Target, a phage protein: MKLKMHTPDGSVIVESNLVTQFYPDFDSGGELTTIETVSPTGETFSVKVKHSFMQVTGALATAWSVDEKKAEGAAQ

Starting minibinder: SRLDRAFRNSRIVIRALRKLQQDFKKALGFAGLDLFVELLDVVNDDSLSDKEKDEEMEKLVKKYGPKAKQLVKKFKAFYARFEELVGNQ

Backbone model:
């Protein structure tokens, strides 16, 4: 699922299924979260988002739940 | 180091979170996925005290039926452990 997330410089699209890791940006005191993704070709990308670690956790879990429902509906 | 721990903890969190989500789905199907998301919304709601969060989770147990009680208990145990894994407590 594509997630629109906010950065200090605007919005970025994060593909929830390509996220490999995420962690708080300690230099910001946890105000920002770094999200790492990998492209289908193996290239890695990193973006810092204006969302807490817990907010990113919630967004990813929501996206995964939506994708699970879509996959089940398509298989039917 | 603390940086290495934070990095390792985020990978552990992703794996554990996916496993927990699947346990909810196994127990209640799509309703289990809905409950999982609603529980995350409760813990992320900064306007709620710890007591109010517990009260909201009890409402969700009533909403989703008796199987939800065990799932909410697993979620609470995971969330407590999750804060330890993130590091800065």
């Amino acid at each position: 699922m594509k997630l629109k997330m906010h950065t200090p410089d605007g919005s970025v699209i994060v593909e929830s299924n390509l996220v490999t890791q995420f962690y708080p940006d300690f230099d910001s005191g946890g105000e920002l979260t770094t999200i790492e993704t990998v492209s289908p070709t193996g290239e890695t990308f990193s973006v810092k988002v204006k969302h807490s670690f817990m907010q990113v956790t919630g967004a990813l879990a929501t996206a995964w739940s939506v994708d699970e429902k879509k996959a089940e509906g398509a298989a039917q | 180091s603390r940086l290495d721990r934070a990095f390792r903890n985020s990978r552990i969190v992703i794996r554990a979170l996916r496993k927990l989500q699947q346990d909810f789905k196994k127990a209640l199907g799509f309703a289990g996925l809905d409950l999982f998301v609603e529980l995350l919304d409760v813990v992320n709601d900064d306007s709620l005290s710890d007591k109010e969060k517990d009260e909201e989770m009890e409402k969700l147990v009533k909403k989703y039926g008796p199987k939800a009680k065990q799932l909410v208990k697993k979620f609470k145990a995971f969330y407590a452990r999750f804060e330890e894994l993130v590091g800065n407590q």

The target site combines strand residues, including Gln21, Phe22 and Tyr23, with a helical surface that runs from hydrophobic Phe53 and Met54, past Trp64, to charged Glu68, Lys69 and Glu72. The 89-residue binder meets it with helices 1, 2 and 4.

All structures and binding changes here are computed predictions, not measurements. Each trial mutates the current lead, initially the starting design, and only improvements carry forward.

## Trial 1

Problem: Do I14V and L33E improve or worsen predicted binding?

Solution: They worsen it. In the current lead, Ile14 packs against target Gln21 and Phe22, and Leu33 against target Ser65 and Lys69. Either mutation could weaken that packing, but the variant cannot be placed reliably, so its contacts are unknown.

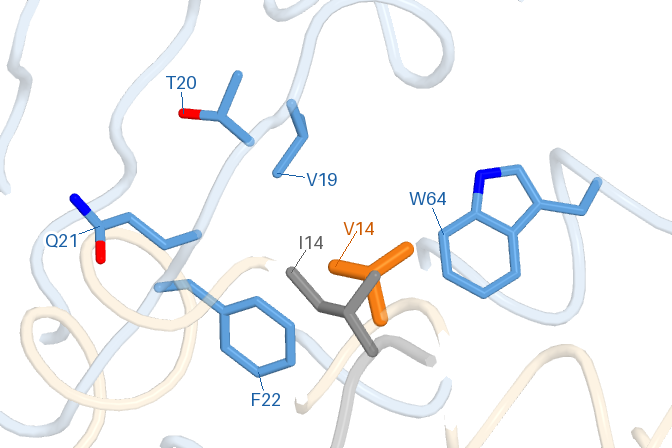
I14V overlaid on the earlier pose, with the old side chain gray, the new one orange, and target residues including Gln21 and Phe22 blue. These views use one predicted model apiece and draw its polar contacts as dashes; the discussion ignores those that don't recur across predictions.

## Trial 2

Problem: Is predicted binding lost with Q22F and K25M?

Solution: Yes, it declines. Binder Gln22 only grazes target Glu68, while binder Lys25 forms salt bridges with target Glu68 and Glu72. Uncharged methionine cannot keep those bridges, a plausible cause, though the mutations come together and the new pose is uncertain.

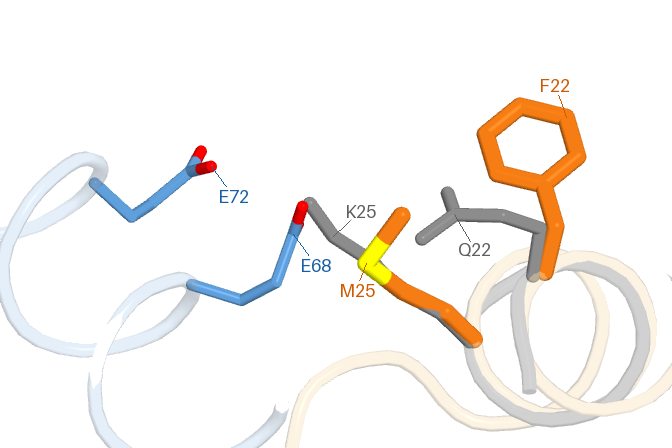
Q22F and K25M overlaid on the earlier pose, beside target Glu68 and Glu72.

## Trial 3

Problem: Is the binder predicted to bind better with L40F?

Solution: Yes, better. On binder helix 2, Leu40 rests against target Gly58, whereas Phe40 also reaches target Met54, Thr57 and Ala61. Glycine and alanine leave room on a helix surface, and the larger ring probably fills it. L40F joins the current lead.

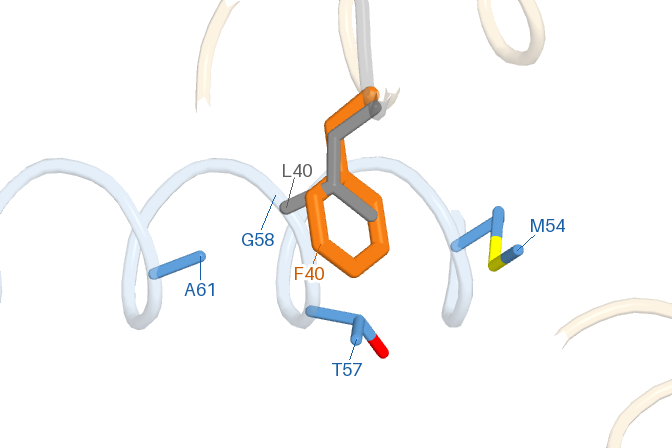
L40F with target Met54, Thr57, Gly58 and Ala61.

## Trial 4

Problem: Does L3I help or hurt modelled binding?

Solution: Neither; it looks neutral. Near the start of binder helix 1, neither side chain holds a consistent target contact, so the altered branching probably matters little.

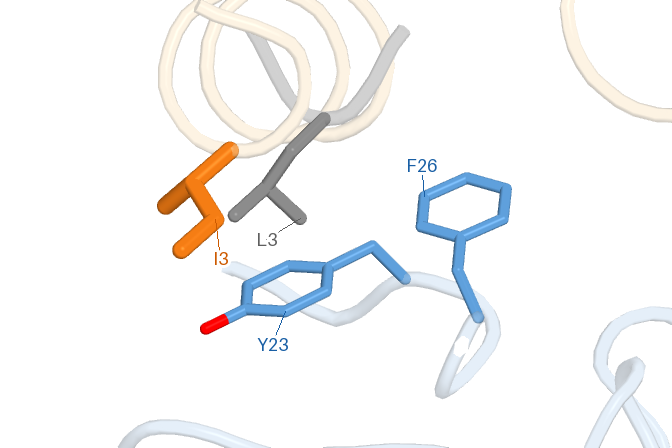
L3I near target Tyr23 and Phe26.

## Trial 5

Problem: Is binding expected to fall with L33W?

Solution: Yes, it falls. Binder Trp33 keeps leucine's contacts with target Ser65 and Lys69 and adds Glu68. However, binder Lys25 loses its salt bridge to that glutamate, while binder Arg18 gains one. The bulky ring may disturb a favorable arrangement of charges.

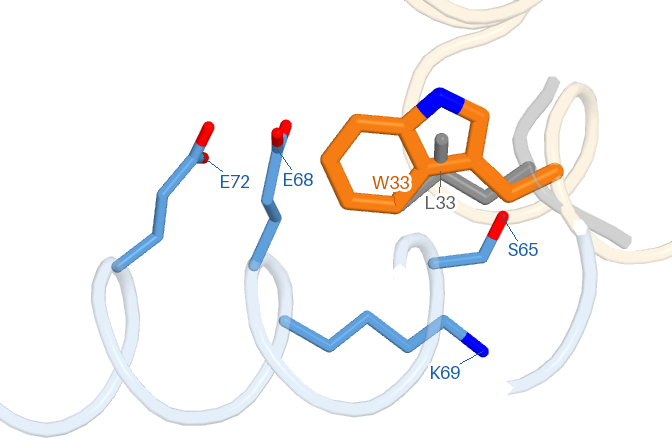
L33W with target Ser65, Glu68 and Lys69.

## Trial 6

Problem: Is modelled binding better with F7A and F36L?

Solution: No, about the same. Binder position 7 gives up most of its packing against target Gln21 and Tyr23, and position 36 loses target Ala61. New contacts nearby, including binder Ala6 with target Tyr23, may compensate.

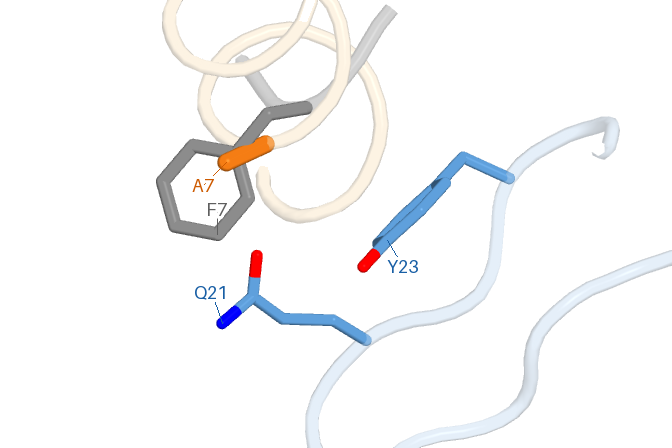
F7A beside target Gln21 and Tyr23.

## Trial 7

Problem: Can you tell whether R11S improves or worsens predicted binding?

Solution: Neither; it appears neutral. Binder Arg11 lies against target Gln21, and the shorter serine makes no lasting contact, suggesting that this interaction is dispensable.

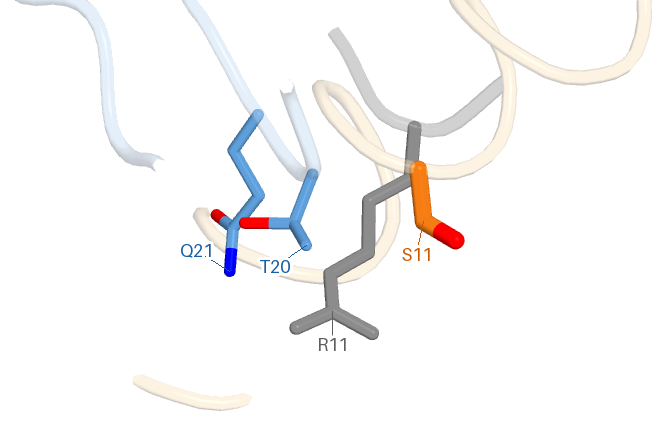
R11S near target Thr20 and Gln21.

## Trial 8

Problem: Is computed binding lost with D34L and F36W?

Solution: Yes, it drops sharply. On helix 2 of the current lead, Asp34 forms a salt bridge with target Lys69, and Phe36 touches target Ala61. Lost charge or added bulk could be responsible, but the variant has no dependable pose to inspect.

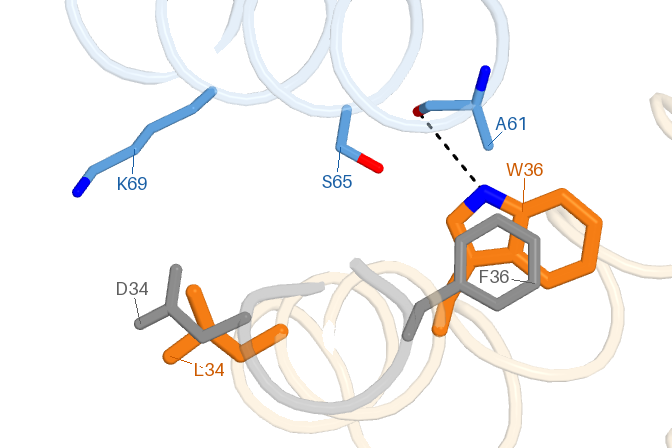
D34L and F36W with target Ala61, Ser65 and Lys69.

## Trial 9

Problem: Should we expect better binding with F30I?

Solution: No, about the same. On binder helix 2, Ile30 packs against target Lys69 and Glu72 as phenylalanine does, so an aromatic ring seems unnecessary for these contacts.

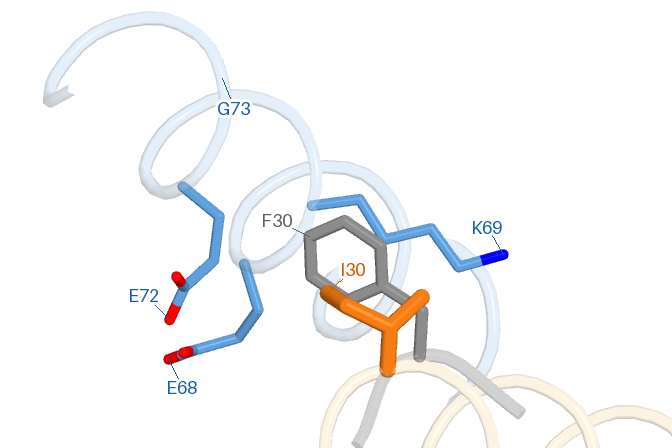
F30I beside target Lys69 and Glu72.

## Trial 10

Problem: Does F30N strengthen or weaken predicted binding?

Solution: Neither; it holds level. Binder Asn30 keeps the contact with target Lys69 but loses Glu72. Since a small polar residue serves about as well, phenylalanine's packing probably contributes little.

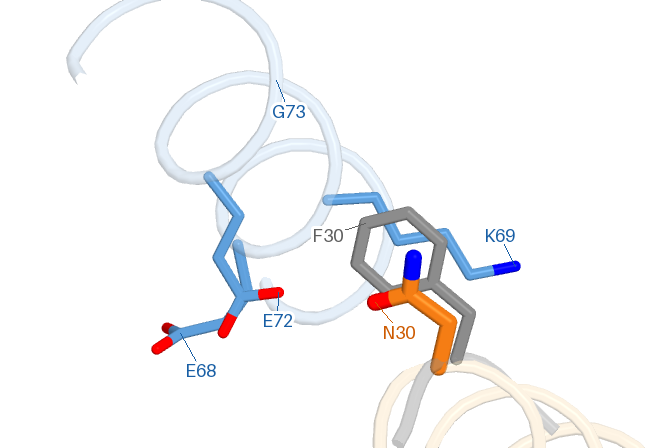
F30N beside target Lys69 and Glu72.

## Trial 11

Problem: Is predicted binding lost with F7R?

Solution: No, there is a large gain. On binder helix 1, Arg7 retains phenylalanine's packing against target Gln21 and Tyr23 and adds a salt bridge to target Glu36. Arginine likely suits these strands because its long stem packs while its tip pairs with the acid. F7R joins L40F in the current lead.

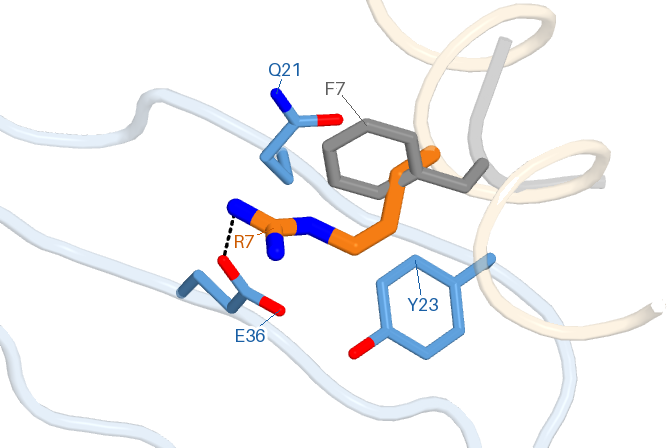
F7R with target Gln21, Tyr23 and Glu36.

## Trial 12

Problem: Is the binder expected to bind better with K25I?

Solution: No, far worse. Binder Ile25 still touches target Glu68, but lysine's salt bridges to target Glu68 and Glu72 are gone. Hydrophobic contact apparently cannot replace a positive charge at this acidic pair.

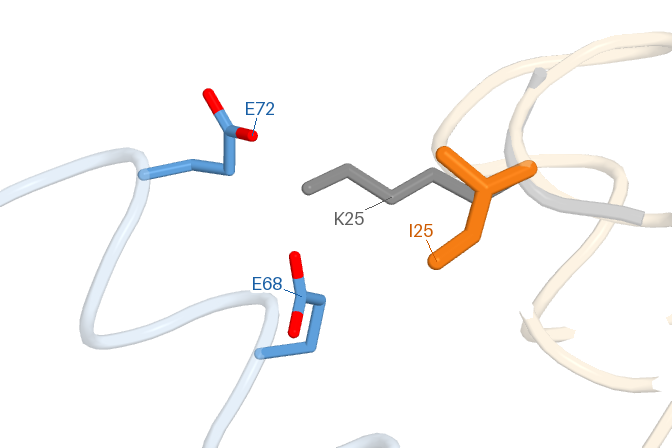
K25I facing target Glu68 and Glu72.

## Trial 13

Problem: Do F30W and F82V improve or worsen modelled binding?

Solution: They improve it. Binder Trp30 stays against target Lys69 and trades packing on target Glu72 for a hydrogen bond, which phenylalanine's ring cannot donate. On binder helix 4, the smaller Val82 still contacts target Phe53 and Met54. The new bond may help, but neither mutation is tested alone. Both enter the current lead.

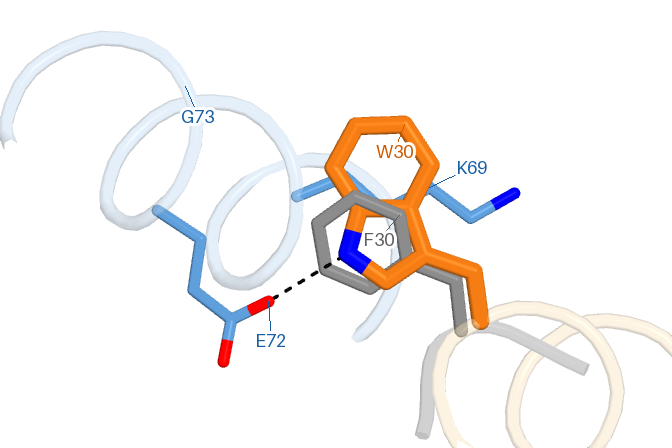
F30W with target Lys69, Glu72 and Gly73.

## Trial 14

Problem: Does predicted binding decline with R7G?

Solution: Yes, it declines. Binder Gly7 only brushes target Gln21, losing arginine's hydrogen bond there, its packing against target Tyr23 and its salt bridge to target Glu36. Glycine may also destabilize the helix.

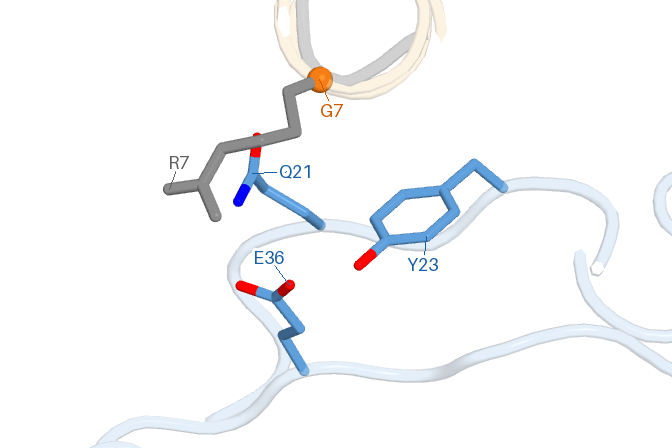
R7G near target Gln21, Tyr23 and Glu36.

## Trial 15

Problem: Is computed binding better with D34W?

Solution: No, worse. Binder Asp34 pairs with target Lys69, whereas tryptophan finds no stable partner, and binder Leu33 also loses contact with that lysine. A complementary charge seems more useful here than a large surface.

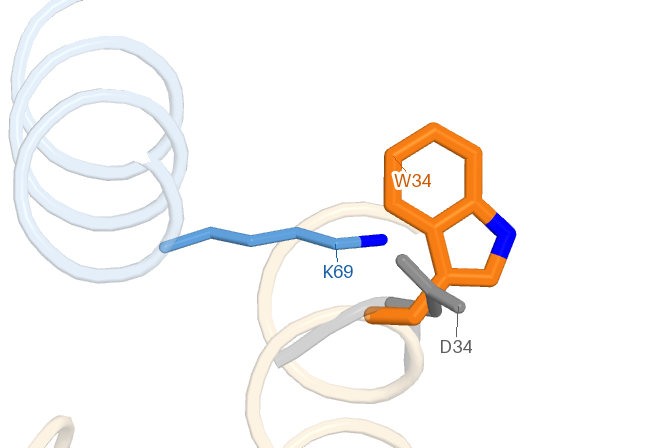
D34W near target Lys69.

## Trial 16

Problem: Do R2E and N44D help or hurt predicted binding?

Solution: They hurt it greatly. Binder Glu2 keeps arginine's contact with target Phe26. On binder helix 2, Asp44 loses asparagine's hydrogen bond to the target Met54 backbone and most of its packing against Met54 and Gln55. Aspartate lacks the amide hydrogen donor, which may explain the drop, though the charge reversal at position 2 could contribute.

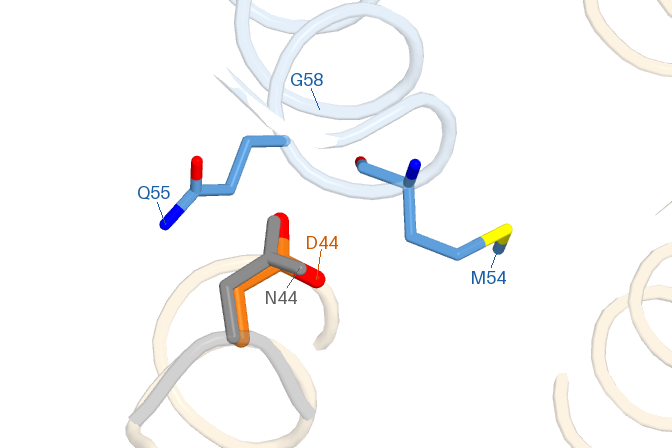
N44D with target Met54, Gln55 and Gly58.

## Trial 17

Problem: Is modelled binding lost with L17S and V82L?

Solution: Yes, it weakens. On binder helix 1, Ser17 keeps target Trp64 but loses Thr57, while binder Leu82 keeps target Met54 but loses Phe53. Thinner hydrophobic packing is a likely cause, at either position or both.

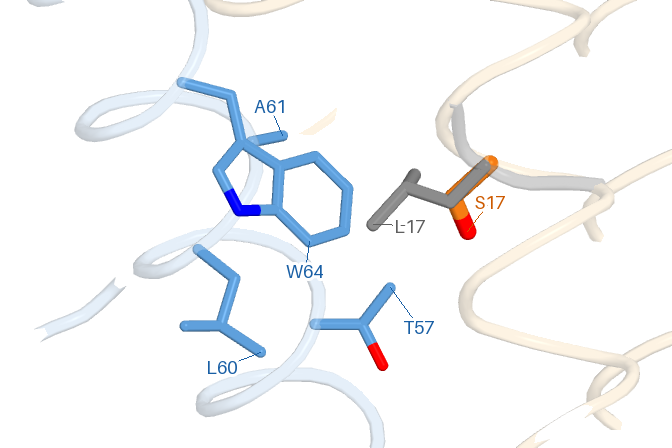
L17S near target Thr57 and Trp64.

## Trial 18

Problem: Is predicted binding better with R2E and V82M?

Solution: No, much worse. Binder position 2 loses its hold on target Phe26, and binder Met82 contacts target Met54 but no longer Phe53. Both variants containing R2E fall steeply, which casts suspicion on glutamate without isolating its effect.

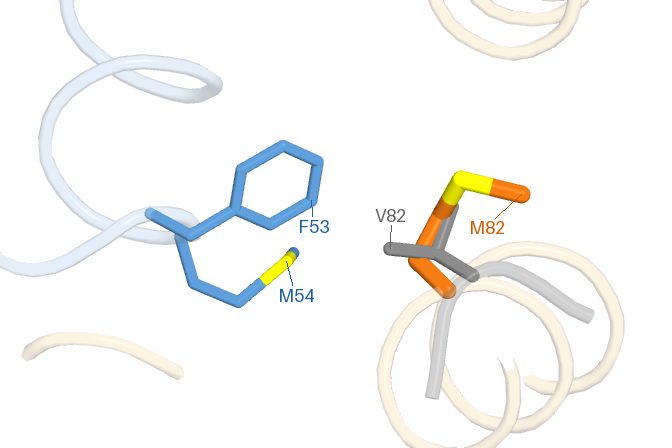
V82M beside target Phe53 and Met54.

## Trial 19

Problem: Do R2Q and Q21I improve or worsen expected binding?

Solution: Neither; they look neutral. Binder Gln2 stays against target Phe26. Binder Ile21 gives up glutamine's hydrogen bonds to target Ser65 and the Trp64 backbone, but packs against target Trp64 and Glu68, perhaps offsetting the loss.

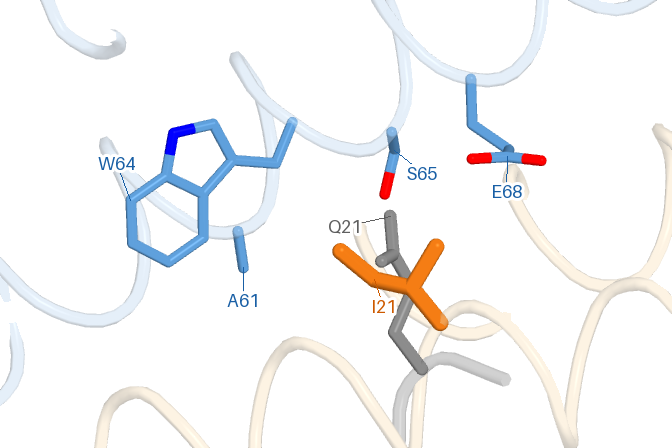
Binder Q21I with target Trp64, Ser65 and Glu68.

## What the target wants

The best design in this series carries F7R, F30W, L40F and F82V, and its predicted binding is far better than the starting design's.

Its sequence: SRLDRARRNSRIVIRALRKLQQDFKKALGWAGLDLFVELFDVVNDDSLSDKEKDEEMEKLVKKYGPKAKQLVKKFKAFYARVEELVGNQ

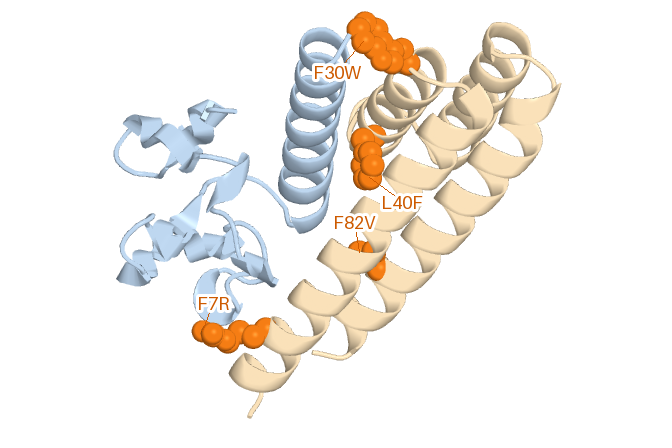
The final complex, with the target pale blue, the binder pale orange and the mutated side chains as orange spheres.

The predictions favor complementary charges: binder Arg7 at target Glu36, binder Lys25 at target Glu68 and Glu72, and binder Asp34 at target Lys69. They also favor a broad aromatic side chain, binder Phe40, over target Gly58. Paired mutations more tentatively support the binder's hydrophobic Ile14 and Leu17, its hydrogen-bonding Asn44, and Trp30 together with Val82. Binder positions 3, 11 and 30 tolerate the substitutions tried.

In the binder, the predictions disfavor glycine at position 7, hydrophobic replacements at 25 or 34, tryptophan in place of Leu33 and, less certainly, acidic residues at 2, 33 or 44.